# An antibody Fv against a phage tail assembly protein

The target was a phage tail assembly protein from Gammaproteobacteria, possibly a single domain of it: MMTTEITLDHPIEHNGEMINTLHMRRPKVKDMMRVQQLNAAKTAEQREAKMFINLCEITPEFLEEMDMADYFKLQQAYSGFLPSRSQLQEN

The starting Fv, numbered sequentially along each chain, was: VH: QVQLQQSDAELVKPGASVKISCKASGYNITSFTMHWVKQKPEQGLEWIGYIDPYDGNTKYNEKFKGKATLTADKSSSTAYMQLNSLTSEDSAVYFCKMSLLDYWGQGTTLTVSS VL: DIVMTQSQKFMSTSLGNRVSVTCKASQNVRHSFAWFQQKPGQSPKTLIYSVEFRKSGVPDRFTGSGSGTDFTLTINNVQSEDLAEYFCQQSYSLPRTFGGGTKLEIK

Computed backbone of the complex, before any changes:
Amino acid sequence: MMTTEITLDHPIEHNGEMINTLHMRRPKVKDMMRVQQLNAAKTAEQREAKMFINLCEITPEFLEEMDMADYFKLQQAYSGFLPSRSQLQEN
Amino acid sequence: QVQLQQSDAELVKPGASVKISCKASGYNITSFTMHWVKQKPEQGLEWIGYIDPYDGNTKYNEKFKGKATLTADKSSSTAYMQLNSLTSEDSAVYFCKMSLLDYWGQGTTLTVSS
Amino acid sequence: DIVMTQSQKFMSTSLGNRVSVTCKASQNVRHSFAWFQQKPGQSPKTLIYSVEFRKSGVPDRFTGSGSGTDFTLTINNVQSEDLAEYFCQQSYSLPRTFGGGTKLEIK
């Protein structure tokens, strides 16, 4: 199983538990398709948030409580799974 | 792969104590809280409590305070639940479960028989 | 304590049918709500978390819906392997509480 561990700089007490660490699953195309189709998210930001809820198996309420610096770590972890377009050779 | 392996079934007499173990492999046990759940035949599931193995912090369902004691050993990646002063009402299957991820132990059947 | 109520203890259906299992929470649990499947002799397995999100590996025929206090697990095109007991759970407050379960039988 491919996951990336994200240690929170700003741990959250959520629903009676202290949460210090999240785990993000390696995304697959079907994860993206499900978020786009099943959740009817309107903006890129809303789709991104639902993707993180899906990959980290958290709630929207948890995500709303996160420090923005820790949210940035989720963004960095997600991008680390994907090659950049500029890294690919063109013919 | 994450796996939670629980100790074997126990047959004990009323008044005894038992200690059920739950060994985690494939992940650092300190990354998740460990929850314990009781299931009696023909009844639902009851949450017993959790332990955070990182610092030993625990929370208990009020119904199980004094009945259950949760501990953890970071070095062996093992969580423990001790059940005291056993009665026939404690006969059940007991599960450990990691928070946030869907990893359940296989269950430990406890039979308290007079 | 938040009481989770599954009013139907037993349901019977035929292969290929659509069934809905319901669960009512005594208080608003936001999105801190999950559905579990337990087959005979096995540990529970999470099907749906955060109301509507399927766990990895769960077939698309399982869908979750609802809001706050009223939740539904829908199983489309029921298969023989869906013979199981289905439990809801809230994780909004301590103690965590489960519904009483709904046993699905397939004729």

All structures and binding effects here came from computation rather than measurement.

## The light-chain loops and their neighbours

In the first trial, light-chain H31T made for a far worse predicted binder. In CDR-L1, His31 had packed against target Thr59, Pro60 and Glu61 and hydrogen-bonded to Glu61. The variant could not be placed reliably, perhaps because threonine was too short to span that patch.

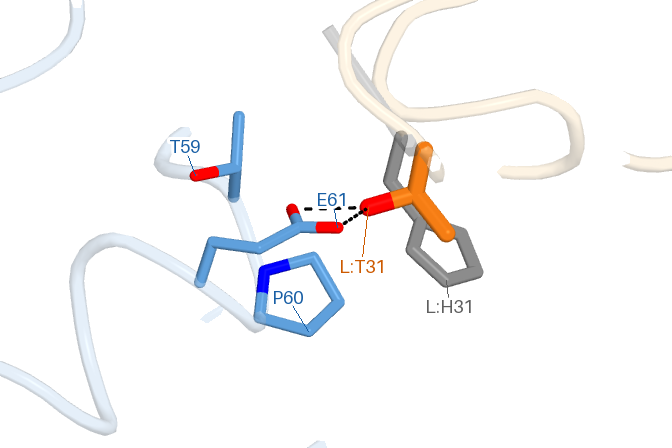
Light-chain H31T is shown near target Thr59, Pro60 and Glu61, with the old side chain gray, the new one orange and target residues blue. Here and below, any dashes link polar atoms that lie close in one sampled model; the text counts only contacts that most of the models share.

Heavy-chain Y50N with light-chain S32T was likely far looser than the baseline. Heavy-chain Tyr50, in CDR-H2, had hydrogen-bonded to the target's Gly16 backbone and packed against Glu17, while light-chain Ser32 had hydrogen-bonded to target Asn15. No trustworthy complex emerged, and either substitution could have been responsible.

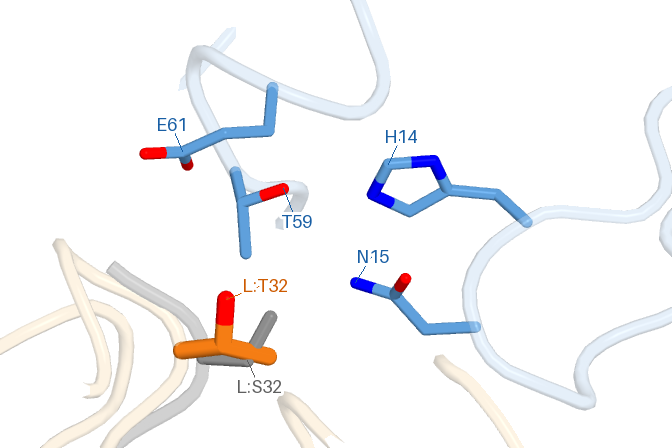
Light-chain S32T is shown with target His14, Asn15, Thr59 and Glu61.

Light-chain R30K/F53Y was predicted to bind more strongly and became the baseline. Lys30 lay against target Glu61 as arginine had, and Tyr53, in CDR-L2, covered target Ile53 and Asn54 as phenylalanine had. Light-chain Glu52 lost its salt bridge to target Lys50, so the contacts did not explain the gain.

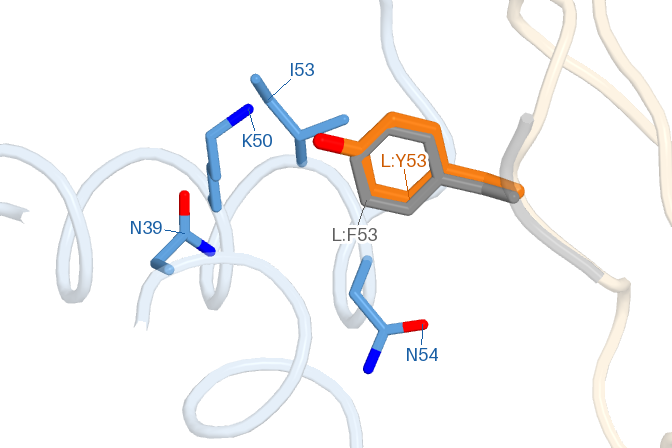
Light-chain F53Y is shown with target Asn39, Lys50, Ile53 and Asn54.

The computed verdict on light-chain Y53E was strongly detrimental. Glutamate formed a salt bridge with target Lys50 but gave up the ring's packing on Ile53 and Asn54. Light-chain Arg96 also lost its hydrogen bond to the target's Asn15 backbone. Covering this helix apparently mattered more than pairing with its charge.

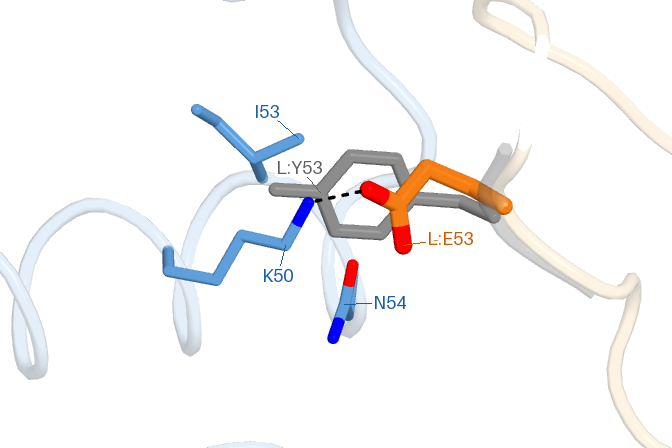
Light-chain Y53E is shown beside target Lys50, Ile53 and Asn54.

## CDR-H2 and the rim of CDR-L2

Heavy-chain Y50V/S99G likely gave a much poorer binder than the baseline. Val50 lost the hydrogen bond to target Gly16 and only grazed Glu17, while position 99, in CDR-H3, hardly reached Glu17 before or after. Heavy-chain Lys59 gained a salt bridge to target Glu13 and a hydrogen bond to the Gly16 backbone, evidently too little compensation. Losing tyrosine was a plausible cause, although glycine may also have loosened its loop.

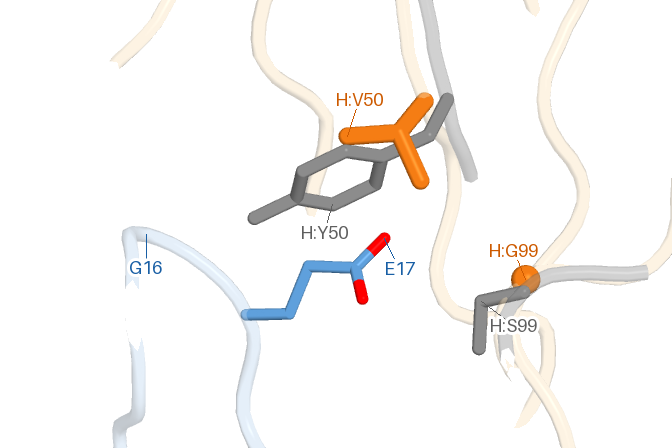
Heavy-chain Y50V/S99G is shown near target Gly16 and Glu17.

As for light-chain Y49N, the modelled binder ended up binding far worse. This framework tyrosine had hydrogen-bonded to the target's Asn54 backbone and packed against Glu57. Asparagine, polar but much shorter, only brushed Glu57, suggesting that the site needed the ring's reach and surface.

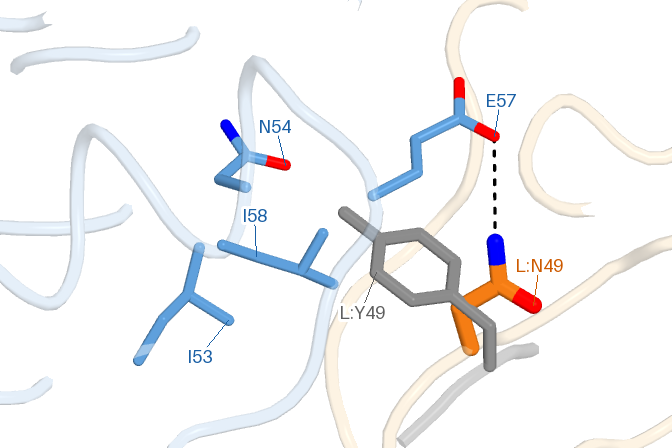
Light-chain Y49N is shown with target Ile53, Asn54, Glu57 and Ile58.

Heavy-chain S31D with light-chain S50M made for a far worse predicted binder, with no dependable docked structure. Heavy-chain Ser31 had hydrogen-bonded to target Glu5 and rested on Thr21, and light-chain Ser50 had sat against target Thr59. Aspartate might have repelled Glu5, or methionine might have crowded Thr59; the trial could not separate these possibilities.

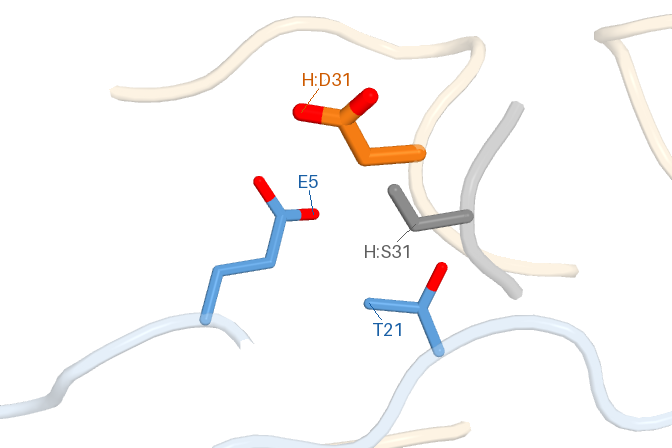
Heavy-chain S31D, laid onto the earlier design's pose, is shown beside target Glu5 and Thr21.

Heavy-chain Y54K was likely tighter than the baseline and was carried forward. This CDR-H2 tyrosine had made no lasting contact, and lysine only skimmed target Asn20. Elsewhere, light-chain Lys55 gained packing on target Glu57. A positive charge may have suited the acidic target, but the contacts offered little explanation.

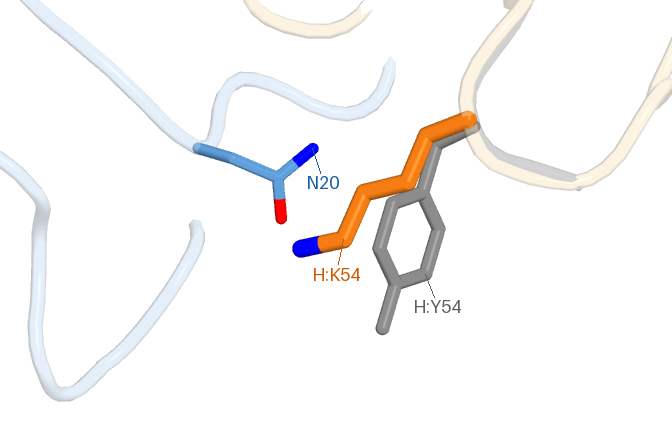
Heavy-chain Y54K is shown near target Asn20.

Heavy-chain Y50R with light-chain E52Y was predicted to bind far more weakly. Heavy-chain Arg50 kept the hydrogen bond to the target's Gly16 backbone but lost the packing on Glu17. Light-chain position 52 went from grazing target Leu38 and Lys50 to grazing only Leu38. The hydrogen bond alone may have been insufficient at heavy-chain position 50, though the accompanying substitution left that uncertain.

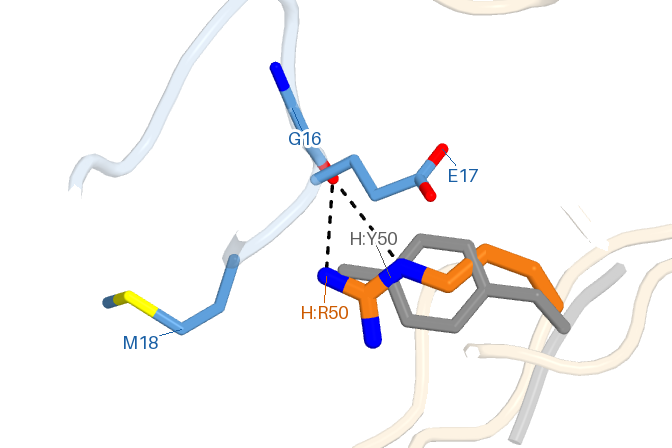
Heavy-chain Y50R is shown with target Gly16, Glu17 and Met18.

## CDR-H3 and CDR-H1

Heavy-chain L101P/D102H was computed to be beneficial and became the baseline. In CDR-H3, Pro101 kept leucine's packing on target His23. Asp102 had lacked a steady partner, whereas His102 packed against target Glu57 and hydrogen-bonded to it through a backbone link. Heavy-chain Leu100 gained packing on target Ile58, and light-chain Ser50 gained a hydrogen bond to that residue's backbone. Proline may have stiffened the loop, and removing an acid near Glu57 may have eased repulsion, but neither was tested alone.

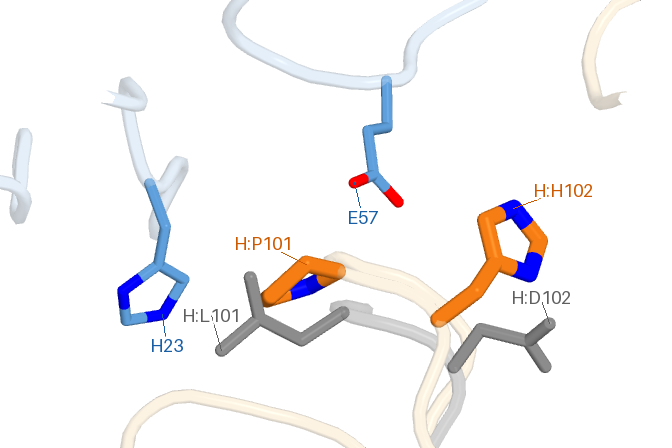
Heavy-chain L101P/D102H is shown with target His23 and Glu57.

Heavy-chain T33P was likely on par with the baseline and was not kept. Proline gave up this CDR-H1 threonine's hydrogen bond to target Glu17, lying only lightly against Glu17, Met18 and Ile19. The bond seemed dispensable, perhaps because heavy-chain His35 and light-chain Arg96 also held Glu17.

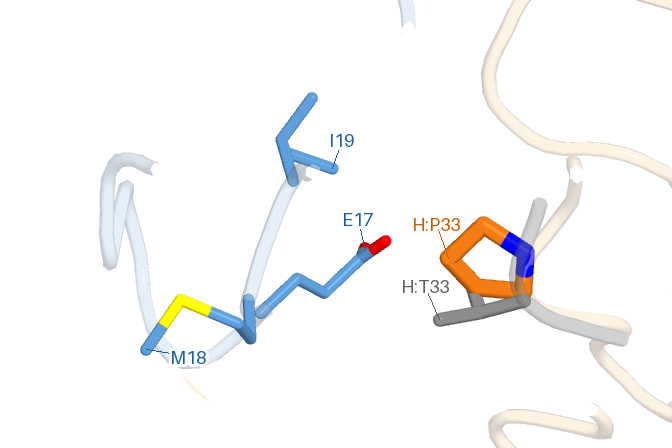
Heavy-chain T33P is shown beside target Glu17, Met18 and Ile19.

As for heavy-chain Y27T, predicted binding stayed about as good as before, and the baseline stood. Tyr27 had hydrogen-bonded to target Thr3 in the starting design but by now had no persistent contact, and threonine made none either. A new backbone hydrogen bond between heavy-chain Ser31 and target His23 brought no evident benefit.

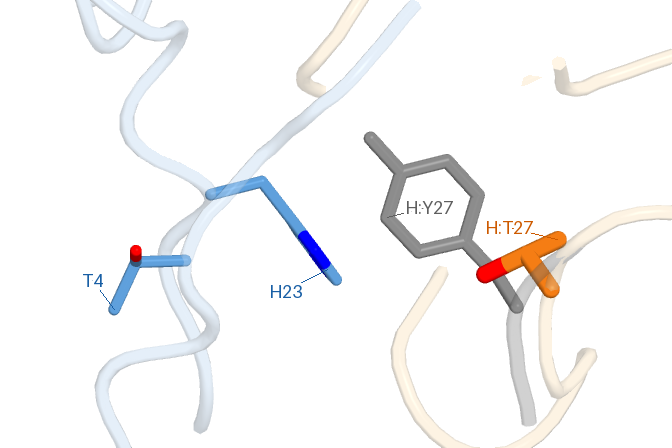
Heavy-chain Y27T is shown with target Thr4 and His23.

## CDR-L3, CDR-L2 and the adjoining heavy-chain loops

Light-chain Y92S left predicted binding essentially unchanged and was not adopted. Both tyrosine and serine at this CDR-L3 position merely brushed target Asn15, so the ring had probably contributed little.

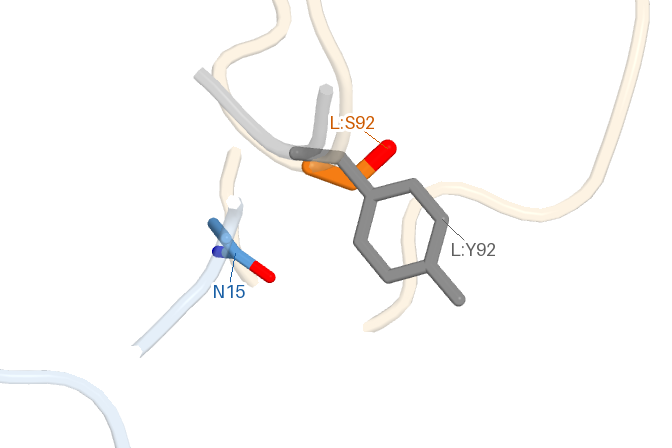
Light-chain Y92S is shown near target Asn15.

The light-chain reversion Y53F was likely level with the baseline, which kept its tyrosine. Phenylalanine still covered target Ile53 and Asn54 and also reached Lys50. The hydroxyl therefore seemed unnecessary, hinting that Lys30 had mattered more in light-chain R30K/F53Y, although the background had since changed.

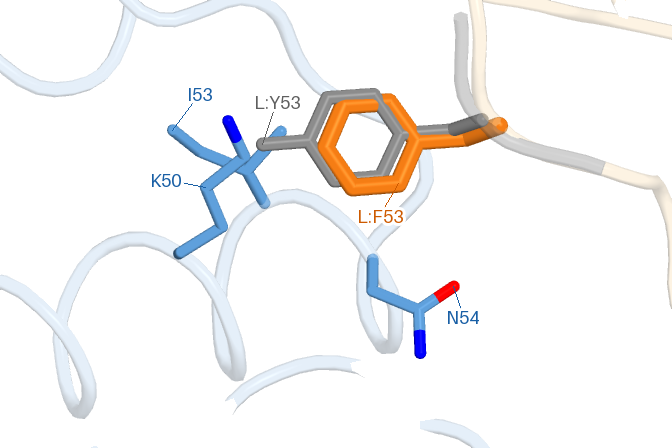
Light-chain Y53F is shown against target Lys50, Ile53 and Asn54.

Heavy-chain D52N with light-chain S56E was predicted to bind about as strongly as the baseline and was set aside. Heavy-chain position 52 stayed in marginal contact with target Met18 and Asn20. Light-chain Glu56 kept serine's packing on target Arg25 and added a salt bridge to it. Losses elsewhere, including the bridge from light-chain Asp60 to target Lys30, may have offset that gain.

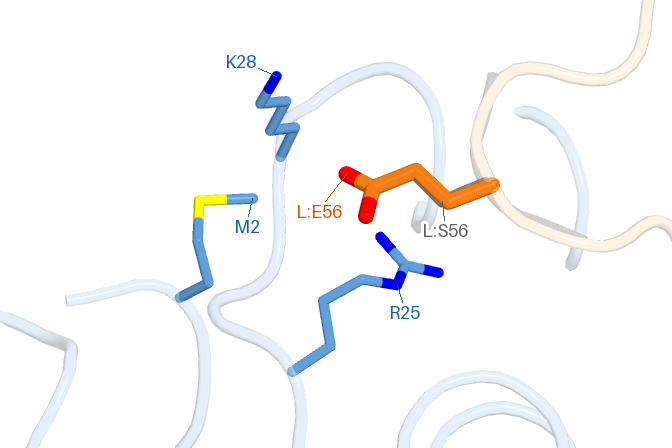
Light-chain S56E is shown with target Met2, Arg25 and Lys28.

The computed verdict on heavy-chain L100S with light-chain Y53I was detrimental, and the baseline was retained. Heavy-chain Leu100 had nestled among target Ile19, Leu22, Glu57 and Ile58; serine offered only a hydrogen bond to the Glu57 backbone. Light-chain Ile53 preserved the packing on target Ile53 and Asn54. Lost hydrophobic burial in CDR-H3 was thus the likelier cause, though it was not isolated.

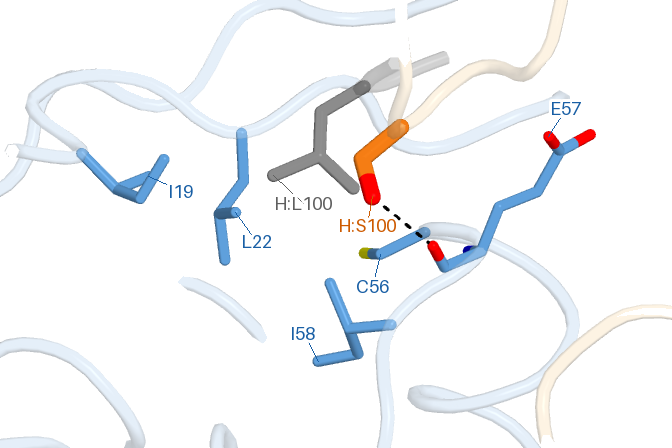
Heavy-chain L100S is shown among target Ile19, Leu22, Cys56, Glu57 and Ile58.

## The whole interface

The best design carried heavy-chain Y54K/L101P/D102H and light-chain R30K/F53Y. It was predicted to bind far better than the starting Fv, with a confidently modelled interface.

Its sequence was: VH: QVQLQQSDAELVKPGASVKISCKASGYNITSFTMHWVKQKPEQGLEWIGYIDPKDGNTKYNEKFKGKATLTADKSSSTAYMQLNSLTSEDSAVYFCKMSLPHYWGQGTTLTVSS VL: DIVMTQSQKFMSTSLGNRVSVTCKASQNVKHSFAWFQQKPGQSPKTLIYSVEYRKSGVPDRFTGSGSGTDFTLTINNVQSEDLAEYFCQQSYSLPRTFGGGTKLEIK

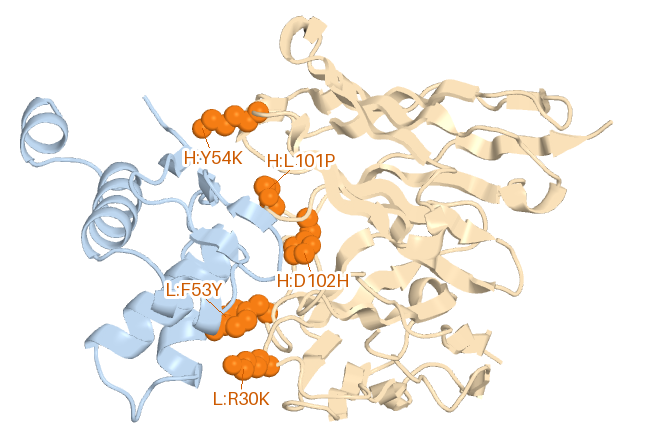
The final complex is shown with the target pale blue, the binder pale orange and side chains that differ from the start as orange spheres.

The predictions favored rings at key light-chain positions: His31 on target Thr59 to Glu61, Tyr49 at target Asn54 and Glu57, and tyrosine or phenylalanine at position 53 on target Ile53 and Asn54. On the evidence of paired substitutions, they also favored heavy-chain Tyr50 over target Gly16 and Glu17, hydrophobic heavy-chain Leu100 among target Ile19, Leu22 and Ile58, and heavy-chain Pro101 with His102 beside target His23 and Glu57. Lysine was preferred at heavy-chain position 54, for unclear reasons, while heavy-chain positions 27 and 33 and light-chain position 92 tolerated the changes tried.

The predictions argued for caution in enlarging the contacting serines at heavy-chain position 31 and light-chain positions 32 and 50, although none was changed alone. Above all, they disfavored trading a well-packed ring or leucine for a short or charged side chain, even one that made a new hydrogen bond or salt bridge.